Substitutions in a minibinder against a BrnT family toxin

The target is a BrnT family toxin from Hyphomicrobiales.

Target sequence: MQHKYTWDEPKRVSNIEKHGIDFQDAVEVFSDPDALSFRSSAEHNEDRYLTIGRCNGRVITVVFTWRDEAIRLISARAARKEERQRYGP

Starting binder sequence: SPLEGAIELVASFVRKKPVEKATFRKSIAKVASLKDPSKVGAVLLEFLTKNYPGEPVPTRKLLGVPMTEEKKAELLAALKEIEKEIKN

Modelled complex:
């Protein structure tokens, strides 16, 4: 499990401060049976991907990139309204 | 089985919207070259998300598959059968 996910440690700390979500917990979205993943259509034309899923009872969005055949977390935040609608109830 | 579920998911995407045969073959080769079979699910998820932009992919169906060298070999055989269905 641990070998599937990587992140920058300073980014993990700042994500807790900014969003209240620890990357160590956020990876639980990848075990959510209802989680959905897709390529971000972000305006910045970055090669970023999203997984929408449940973590600690709330729906969050994990932003990541593909690195070395693995998921590298960039941020984890509460799901936006449109993202939550895609996820469902 | 979880492995059958992953195979069916990949097949369903390819049947709905075919990818170039060469592109699919490249993904088979990438899976085959993995020294760590636990990364197979991530490689398949990467393939689907990159080649079907805007299409939500059920994440756990790929990342939740327990993978061994034996299951990886089964998967590769199934992926090669899916490749034969691609008419390009």
């Amino acid at each position: 499990m641990q070998h599937k996910y990587t992140w920058d440690e300073p980014k993990r700390v700042s994500n807790i401060e900014k969003h209240g979500i620890d990357f160590q917990d956020a990876v639980e979205v990848f075990s959510d049976p209802d989680a959905l993943s897709f390529r971000s259509s972000a305006e910045h034309n970055e090669d970023r991907y999203l997984t929408i899923g449940r973590c600690n009872g709330r729906v969050i969005t994990v932003v990541f990139t593909w690195r070395d055949e693995a998921i590298r977390l960039i941020s984890a935040r509460a799901a936006r309204k449109e993202e939550r609608q895609r996820y469902g109830p | 089985s979880p492995l059958e579920g992953a195979i069916e998911l990949v097949a369903s995407f390819v049947r709905k919207k075919p990818v170039e045969k060469a592109t699919f073959r490249k993904s088979i080769a990438k899976v085959a070259s993995l020294k760590d079979p636990s990364k197979v699910g991530a490689v398949l998820l990467e393939f689907l998300t990159k080649n079907y932009p805007g299409e939500p992919v059920p994440t756990r169906k790929l990342l939740g598959v327990p993978m061994t060298e034996e299951k990886k070999a089964e998967l590769l055989a199934a992926l090669k059968e899916i490749e034969k269905e691609i008419k390009n």

All structures and binding changes here are computed, not measured, and reflect how a structure prediction model rates each mutant's interface.

Q: What does L45V, in the binder's third helix, do to the starting design?

A: Predicted affinity is far lower. L45 rests against target S37 and W66, whereas with valine the model cannot place the binder reliably. Valine is still hydrophobic, but it is shorter and less suited to a helix, so the position probably needs leucine's reach and shape. The starting design remains the incumbent, the best design so far.

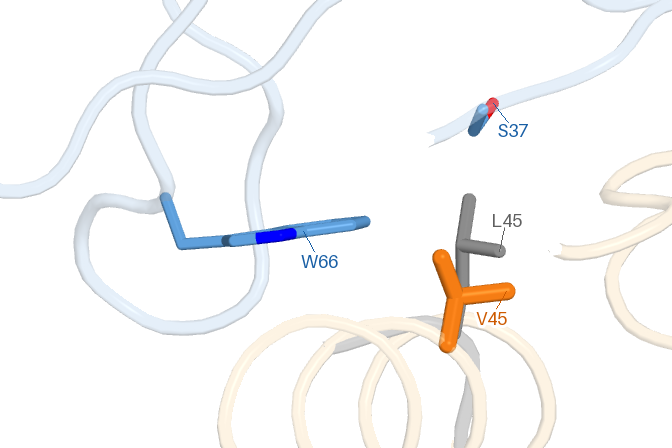
L45V beside target S37 and W66, with the old side chain in gray, the new one in orange and target residues in blue. Here and below, any dashes link polar atoms that lie close in one sampled model; only those that persist from model to model count as bonds in the text.

Q: How does R60Y, in the binder's fourth helix, compare with the incumbent?

A: This mutant is a better predicted binder. Tyrosine lies against target S31, D32 and P33, just as arginine does, so the list of partners does not explain the gain. One possibility is that a flat ring covers this patch, with its proline, better than a flexible charged chain. R60Y is carried forward in the new incumbent.

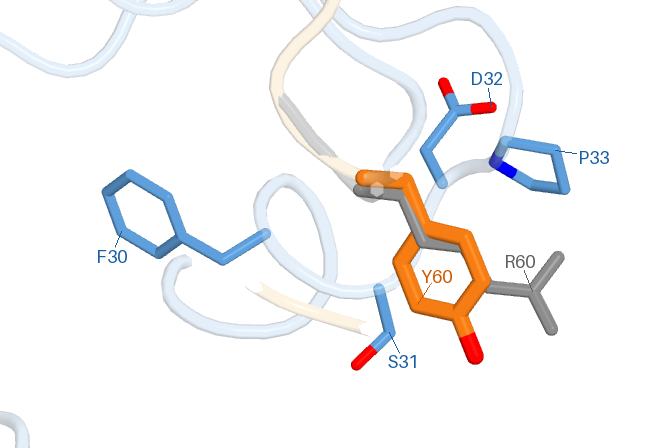
R60Y with target F30, S31, D32 and P33.

Q: What follows when L45E puts an acidic side chain in the binder's third helix?

A: The mutant is far inferior by the score. In the incumbent, L45 sits against target W66; with glutamate, no dependable bound arrangement emerges. Burying a charge beside the tryptophan ring would mean shedding water with little in return, which is a likely cause. Leucine stays.

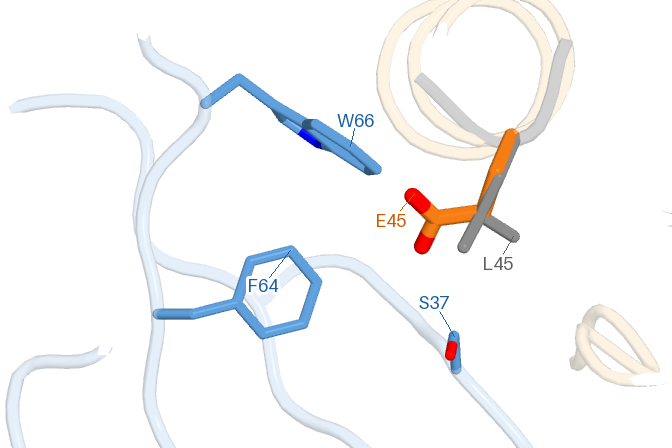
L45E laid onto the earlier design's pose, near target S37, F64 and W66.

Q: How does the binder fare with T59D, at the start of its fourth helix?

A: It becomes a far poorer predicted binder. T59 nestles against target A35 and shares a backbone-to-backbone hydrogen bond with it. It also hydrogen bonds to the backbones of target A35 and S37 and to the S37 side chain. With aspartate the complex is too uncertain to interpret. A carboxylate cannot donate a hydrogen bond as threonine's hydroxyl can, which plausibly undoes this network.

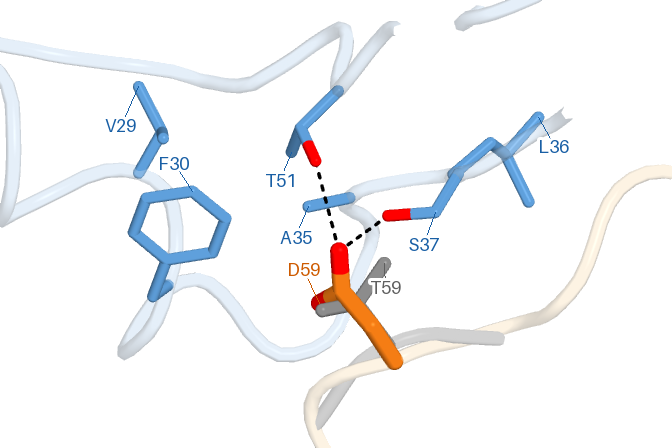
T59D among target V29, F30, A35, L36, S37 and T51.

Q: What is the effect of K30Q, in the binder's second helix?

A: Predicted affinity is essentially unchanged. Binder K30 leans on target E69, while glutamine only grazes it. Although lysine complements the acidic residue, giving up the charge and most of the contact costs little, suggesting that the pairing is minor in this design. The incumbent keeps lysine.

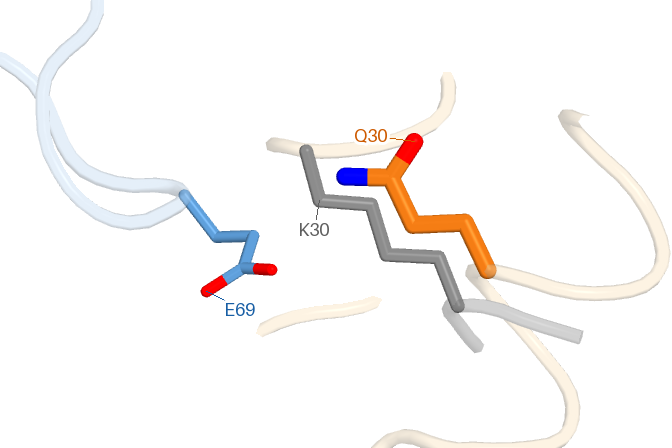
K30Q next to target E69.

Q: Where does Y60G, in the binder's fourth helix, stand against the incumbent?

A: By the score it is far inferior. Tyrosine covers target S31, D32 and P33, but glycine makes only glancing contact with target F30, D32 and A35. A hydrogen bond from binder T49 to target W66 also disappears. Removing the side chain probably leaves the patch uncovered, and glycine's flexibility may loosen the helix as well.

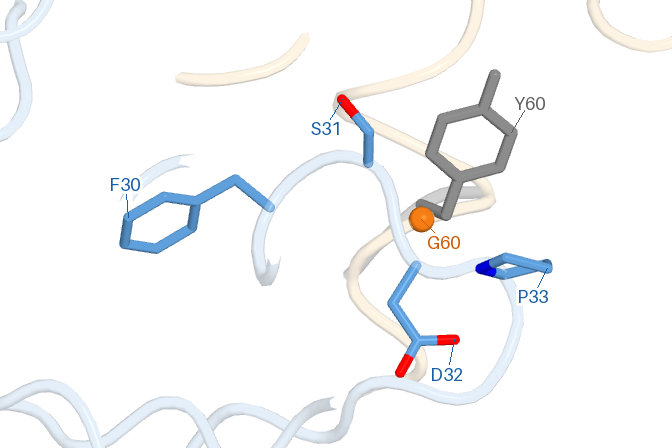
Y60G with target F30, S31, D32 and P33.

Q: What comes of P56I, in the loop between the binder's third and fourth helices?

A: The mutant is about level with the incumbent by the score. Proline contacts target L36, and isoleucine extends that to target F38 and R86. Meanwhile, binder P53 loses its contact with target R39. The gain and loss may offset each other, and the substitution is not kept.

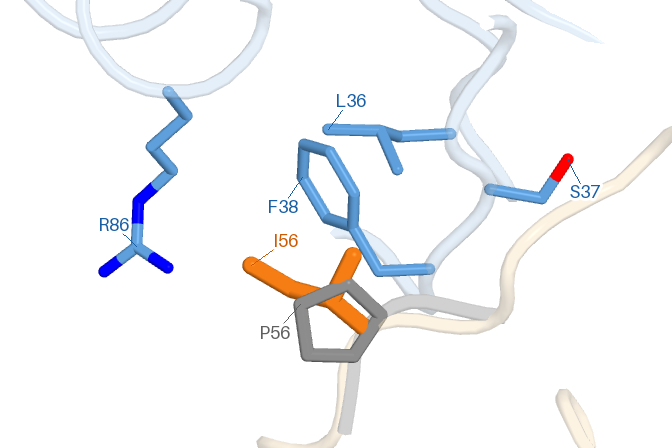
P56I alongside target L36, S37, F38 and R86.

Q: How does the prediction respond to T59I, where the binder's fourth helix begins?

A: Predicted affinity is much lower. Threonine's hydrogen bonds with target A35 and S37 give way to a model with no trustworthy binding position. Isoleucine branches as threonine does, but it is larger and has no hydroxyl. Together with T59D, this suggests that the site needs a small side chain able to both donate and accept hydrogen bonds.

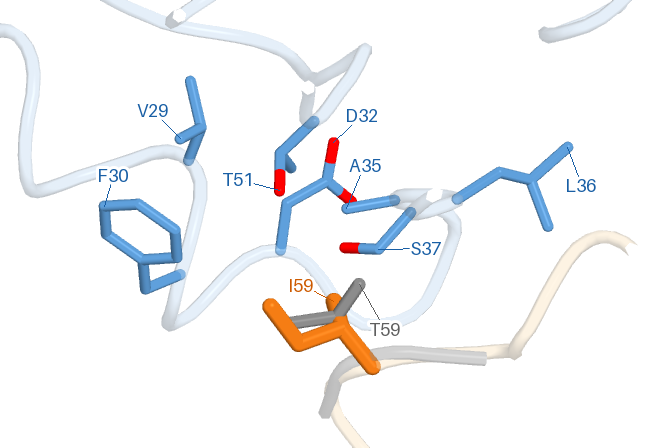
T59I among target V29, F30, D32, A35, L36, S37 and T51.

Q: What does V43I change in the binder's third helix?

A: It makes little difference to predicted affinity. Both valine and isoleucine lie against target E69, and binder K30 loses its own contact with that residue. The extra carbon finds no new partner, and a charged neighbor presumably offers little reward for added hydrophobic bulk. Valine is retained.

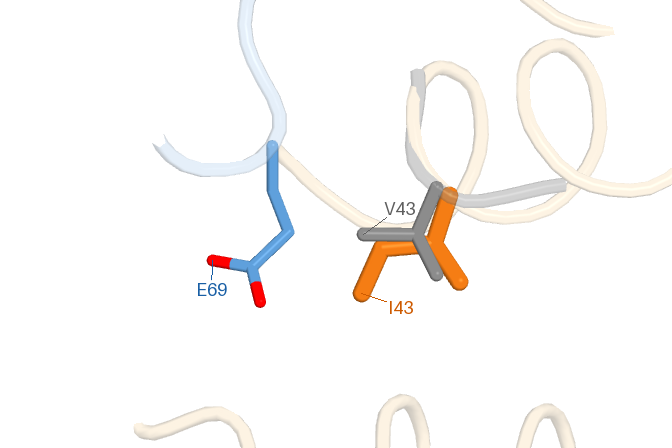
V43I next to target E69.

Q: How does L63E, in the binder's fourth helix, turn out?

A: The result is a much poorer predicted binder. L63 makes a hydrophobic contact with target F30, and the glutamate mutant cannot be positioned on the target with any confidence. A phenylalanine ring offers little to a carboxylate, so this spot appears to need a nonpolar side chain.

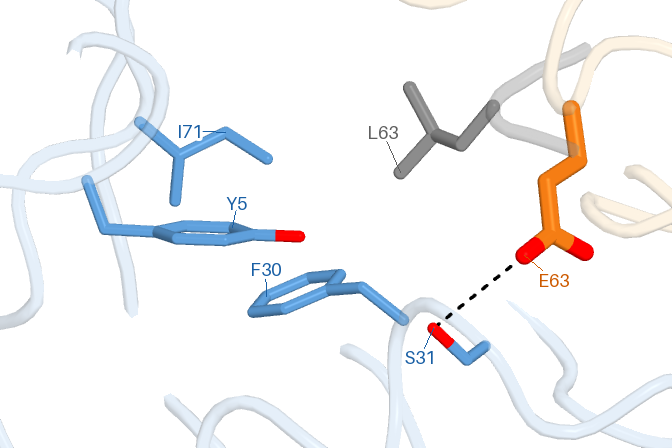
L63E near target Y5, F30, S31 and I71.

Q: What happens with T49S, in the binder's third helix?

A: Predicted affinity is lower. Binder T49 touches target S37 and Y49 and hydrogen bonds to target W66, while serine keeps only the contact with target Y49. Since serine also has a hydroxyl, threonine's methyl group likely does two jobs, filling space and orienting the hydroxyl toward the tryptophan. Threonine stays.

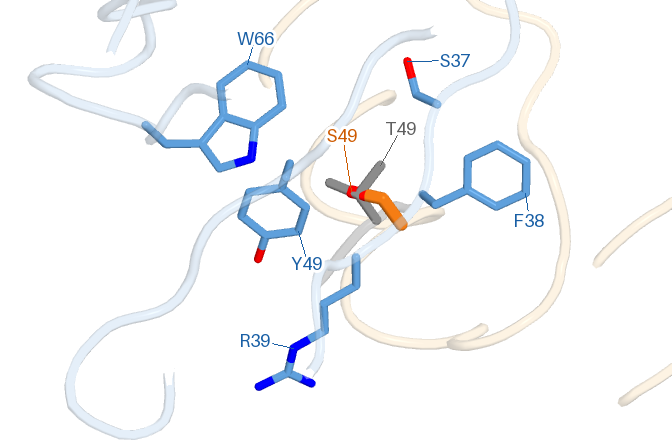
T49S with target S37, F38, R39, Y49 and W66.

Q: How does L63M, in the binder's fourth helix, measure up to the incumbent?

A: The two are comparable predicted binders. Methionine preserves the contact with target F30 and also reaches target Y5, while binder K39 now touches and hydrogen bonds to target Q2. These additions bring no clear benefit, so leucine remains. Set beside L63E, the result suggests that hydrophobic character matters more here than exact shape.

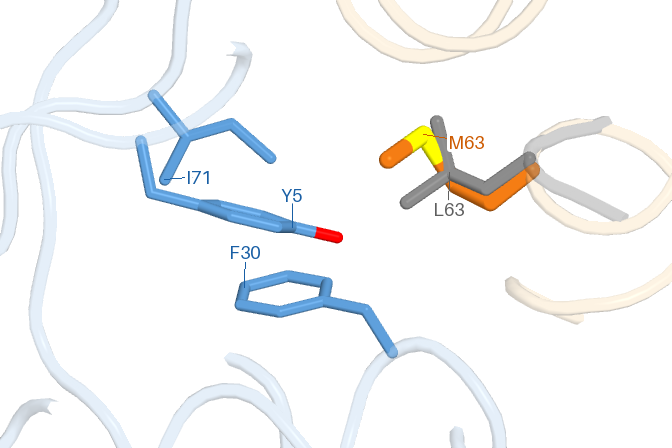
L63M near target Y5, F30 and I71.

Q: What does E55T do in the loop after the binder's third helix?

A: Predicted affinity holds about steady. Glutamate and threonine alike only brush target S37 and F38. A side chain so little engaged can apparently change size and charge without much consequence. The incumbent is unchanged.

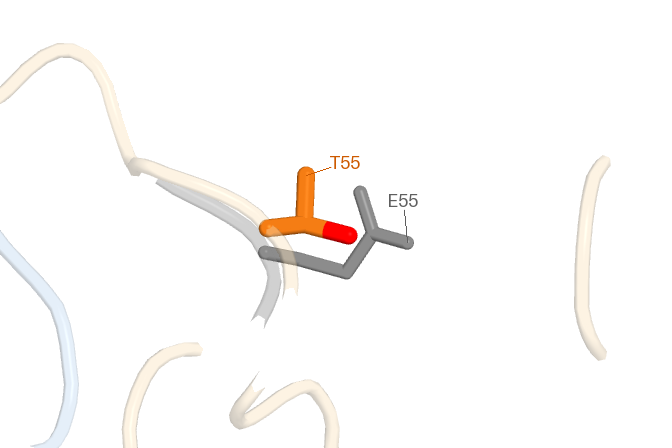
E55T, with no target residue close enough to be drawn.

Q: What is the outcome of A42N, in the binder's third helix?

A: The mutant is superior by the score. Alanine scarcely reaches target W66 and E69, whereas asparagine settles against W66 and hydrogen bonds to the backbones of target K4 and E69. Elsewhere, binder K30 gains a salt bridge with target E69, and binder K39 gains a hydrogen bond to the backbone of target D68. The amide seems to bridge two target segments, which may steady the neighboring polar contacts. A42N joins R60Y in the new incumbent.

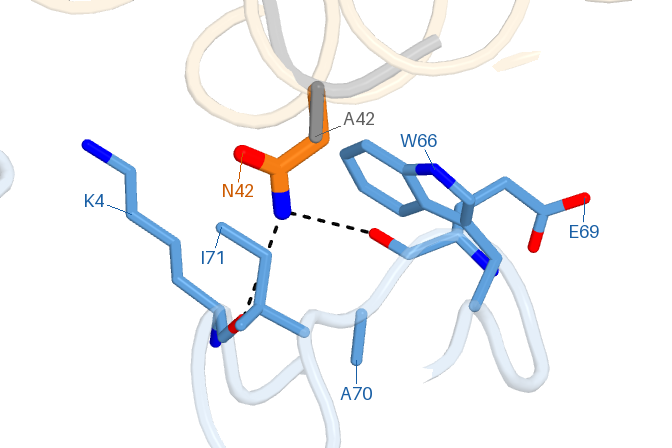
A42N among target K4, W66, E69, A70 and I71.

Q: With N42 now nearby in the binder's third helix, what does L45E do?

A: Predicted affinity is again far lower. L45 contacts target S37 and W66 in this incumbent, and glutamate leaves the model without a convincing complex. The hydrogen bonds added by N42 apparently cannot make up for a charge at this hydrophobic position.

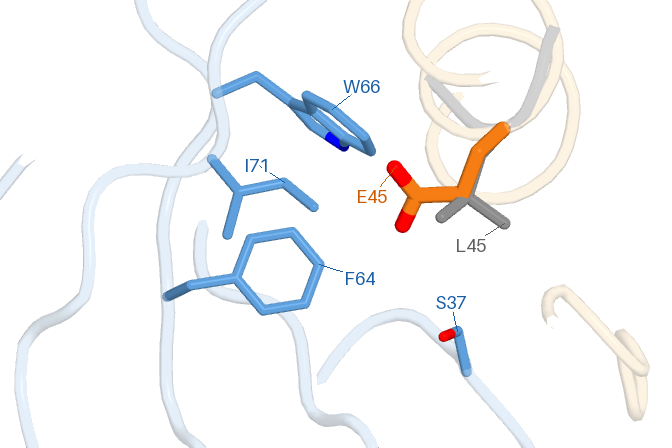
L45E laid onto the earlier design's pose, near target S37, F64, W66 and I71.

Q: How does D36Y fare in the loop before the binder's third helix?

A: It gives a far poorer predicted binder. Binder D36 has only a faint contact with target Q2, yet with tyrosine the binder's placement becomes unreliable. The contacts do not explain so large a loss. The bulky ring might disturb the binder's own loop, but that is conjecture.

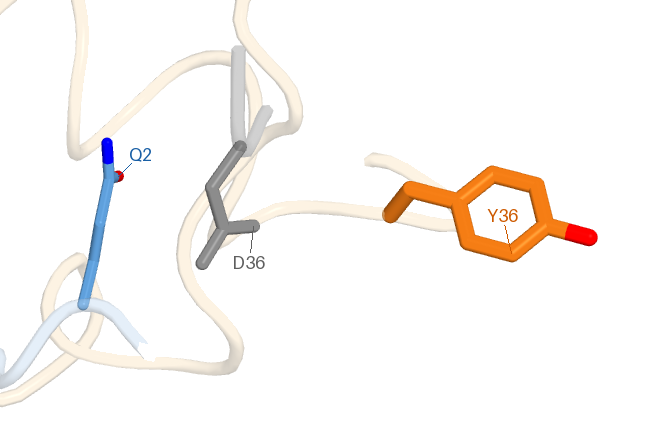
D36Y laid onto the earlier design's pose, beside target Q2.

Q: What results from P58Y, in the loop just before the binder's fourth helix?

A: The score is roughly a tie. Proline skims target A35 and L36, while tyrosine makes fuller contact with L36. The position seems to have room for a ring but little to gain from one, and the incumbent keeps proline.

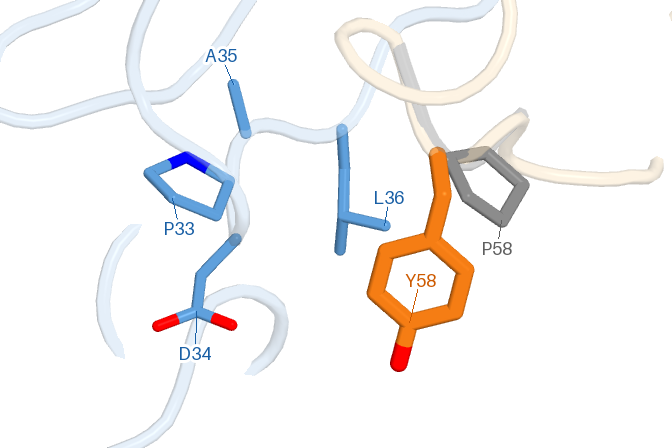
P58Y alongside target P33, D34, A35 and L36.

Q: Where does D36E, in the loop leading into the binder's third helix, leave the design?

A: Predicted affinity stays about the same. The longer glutamate reaches target M1 and Q2 and hydrogen bonds to the Q2 backbone, where aspartate hardly makes contact. Chain ends are often mobile, which may be why these contacts add little. The loop accepts either acidic residue, unlike tyrosine, and aspartate is retained.

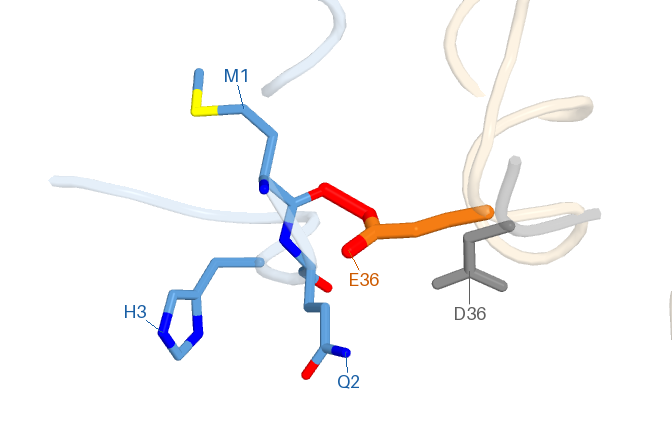
D36E with target M1, Q2 and H3.

Q: How does N42M, in the binder's third helix, compare with the incumbent?

A: It is inferior by the score. Methionine lies against target W66, A70 and I71 but lacks asparagine's hydrogen bonds to the backbones of target K4 and E69. Binder K30 loses its contact and salt bridge with target E69, and binder K39 loses its hydrogen bond to target D68. In exchange, binder T49 meets target F38, and binder L63 touches target H3 and bonds to it through its own backbone. The new contacts appear to be worth less than the polar network around asparagine, which stays.

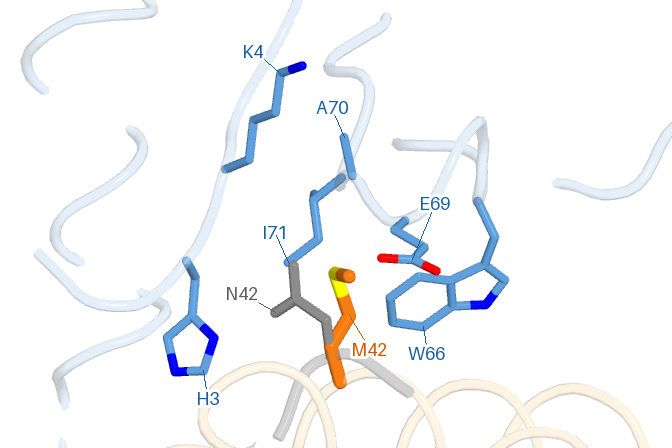
N42M among target H3, K4, W66, E69, A70 and I71.

The best design overall carries R60Y and A42N. It is a far better predicted binder than the starting design, and its interface is modelled with confidence.

Final binder sequence: SPLEGAIELVASFVRKKPVEKATFRKSIAKVASLKDPSKVGNVLLEFLTKNYPGEPVPTYKLLGVPMTEEKKAELLAALKEIEKEIKN

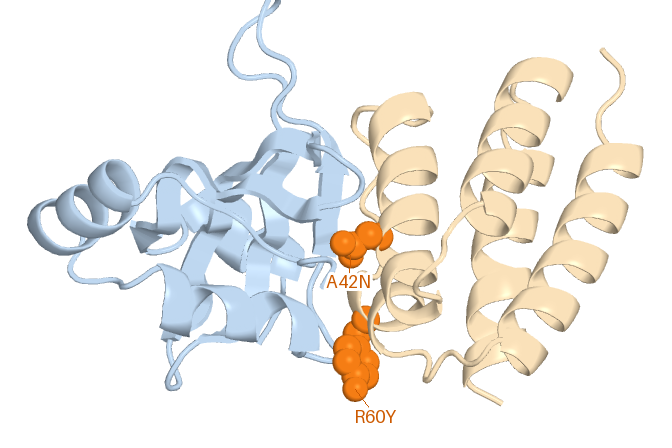
The whole final complex, with the target in pale blue, the binder in pale orange and the side chains changed by A42N and R60Y as orange spheres.

Against this target, the predictions favor a binder that pairs with the backbone around target A35 and S37 and covers the nearby aromatic residues. Binder V57 and T59 supply the backbone pairing, and position 59 favors threonine with its hydroxyl. In the third helix, the preferred residues are leucine at 45 against target S37 and W66, threonine at 49 hydrogen bonding to W66, and asparagine at 42 linking the backbones of target K4 and E69. In the fourth helix, they are tyrosine at 60 over target S31 to P33, and leucine or methionine at 63 against target F30.

The predictions disfavor acidic side chains at binder positions 45, 59 and 63, as well as trimming 45 to valine, 49 to serine or 60 to glycine. They also count against hydrophobic replacements for the hydrogen-bonding residues at 42 and 59, and against tyrosine at 36. Binder positions 30, 43, 55, 56 and 58 tolerate the substitutions tried, but extra contacts alone are no guarantee of higher predicted affinity.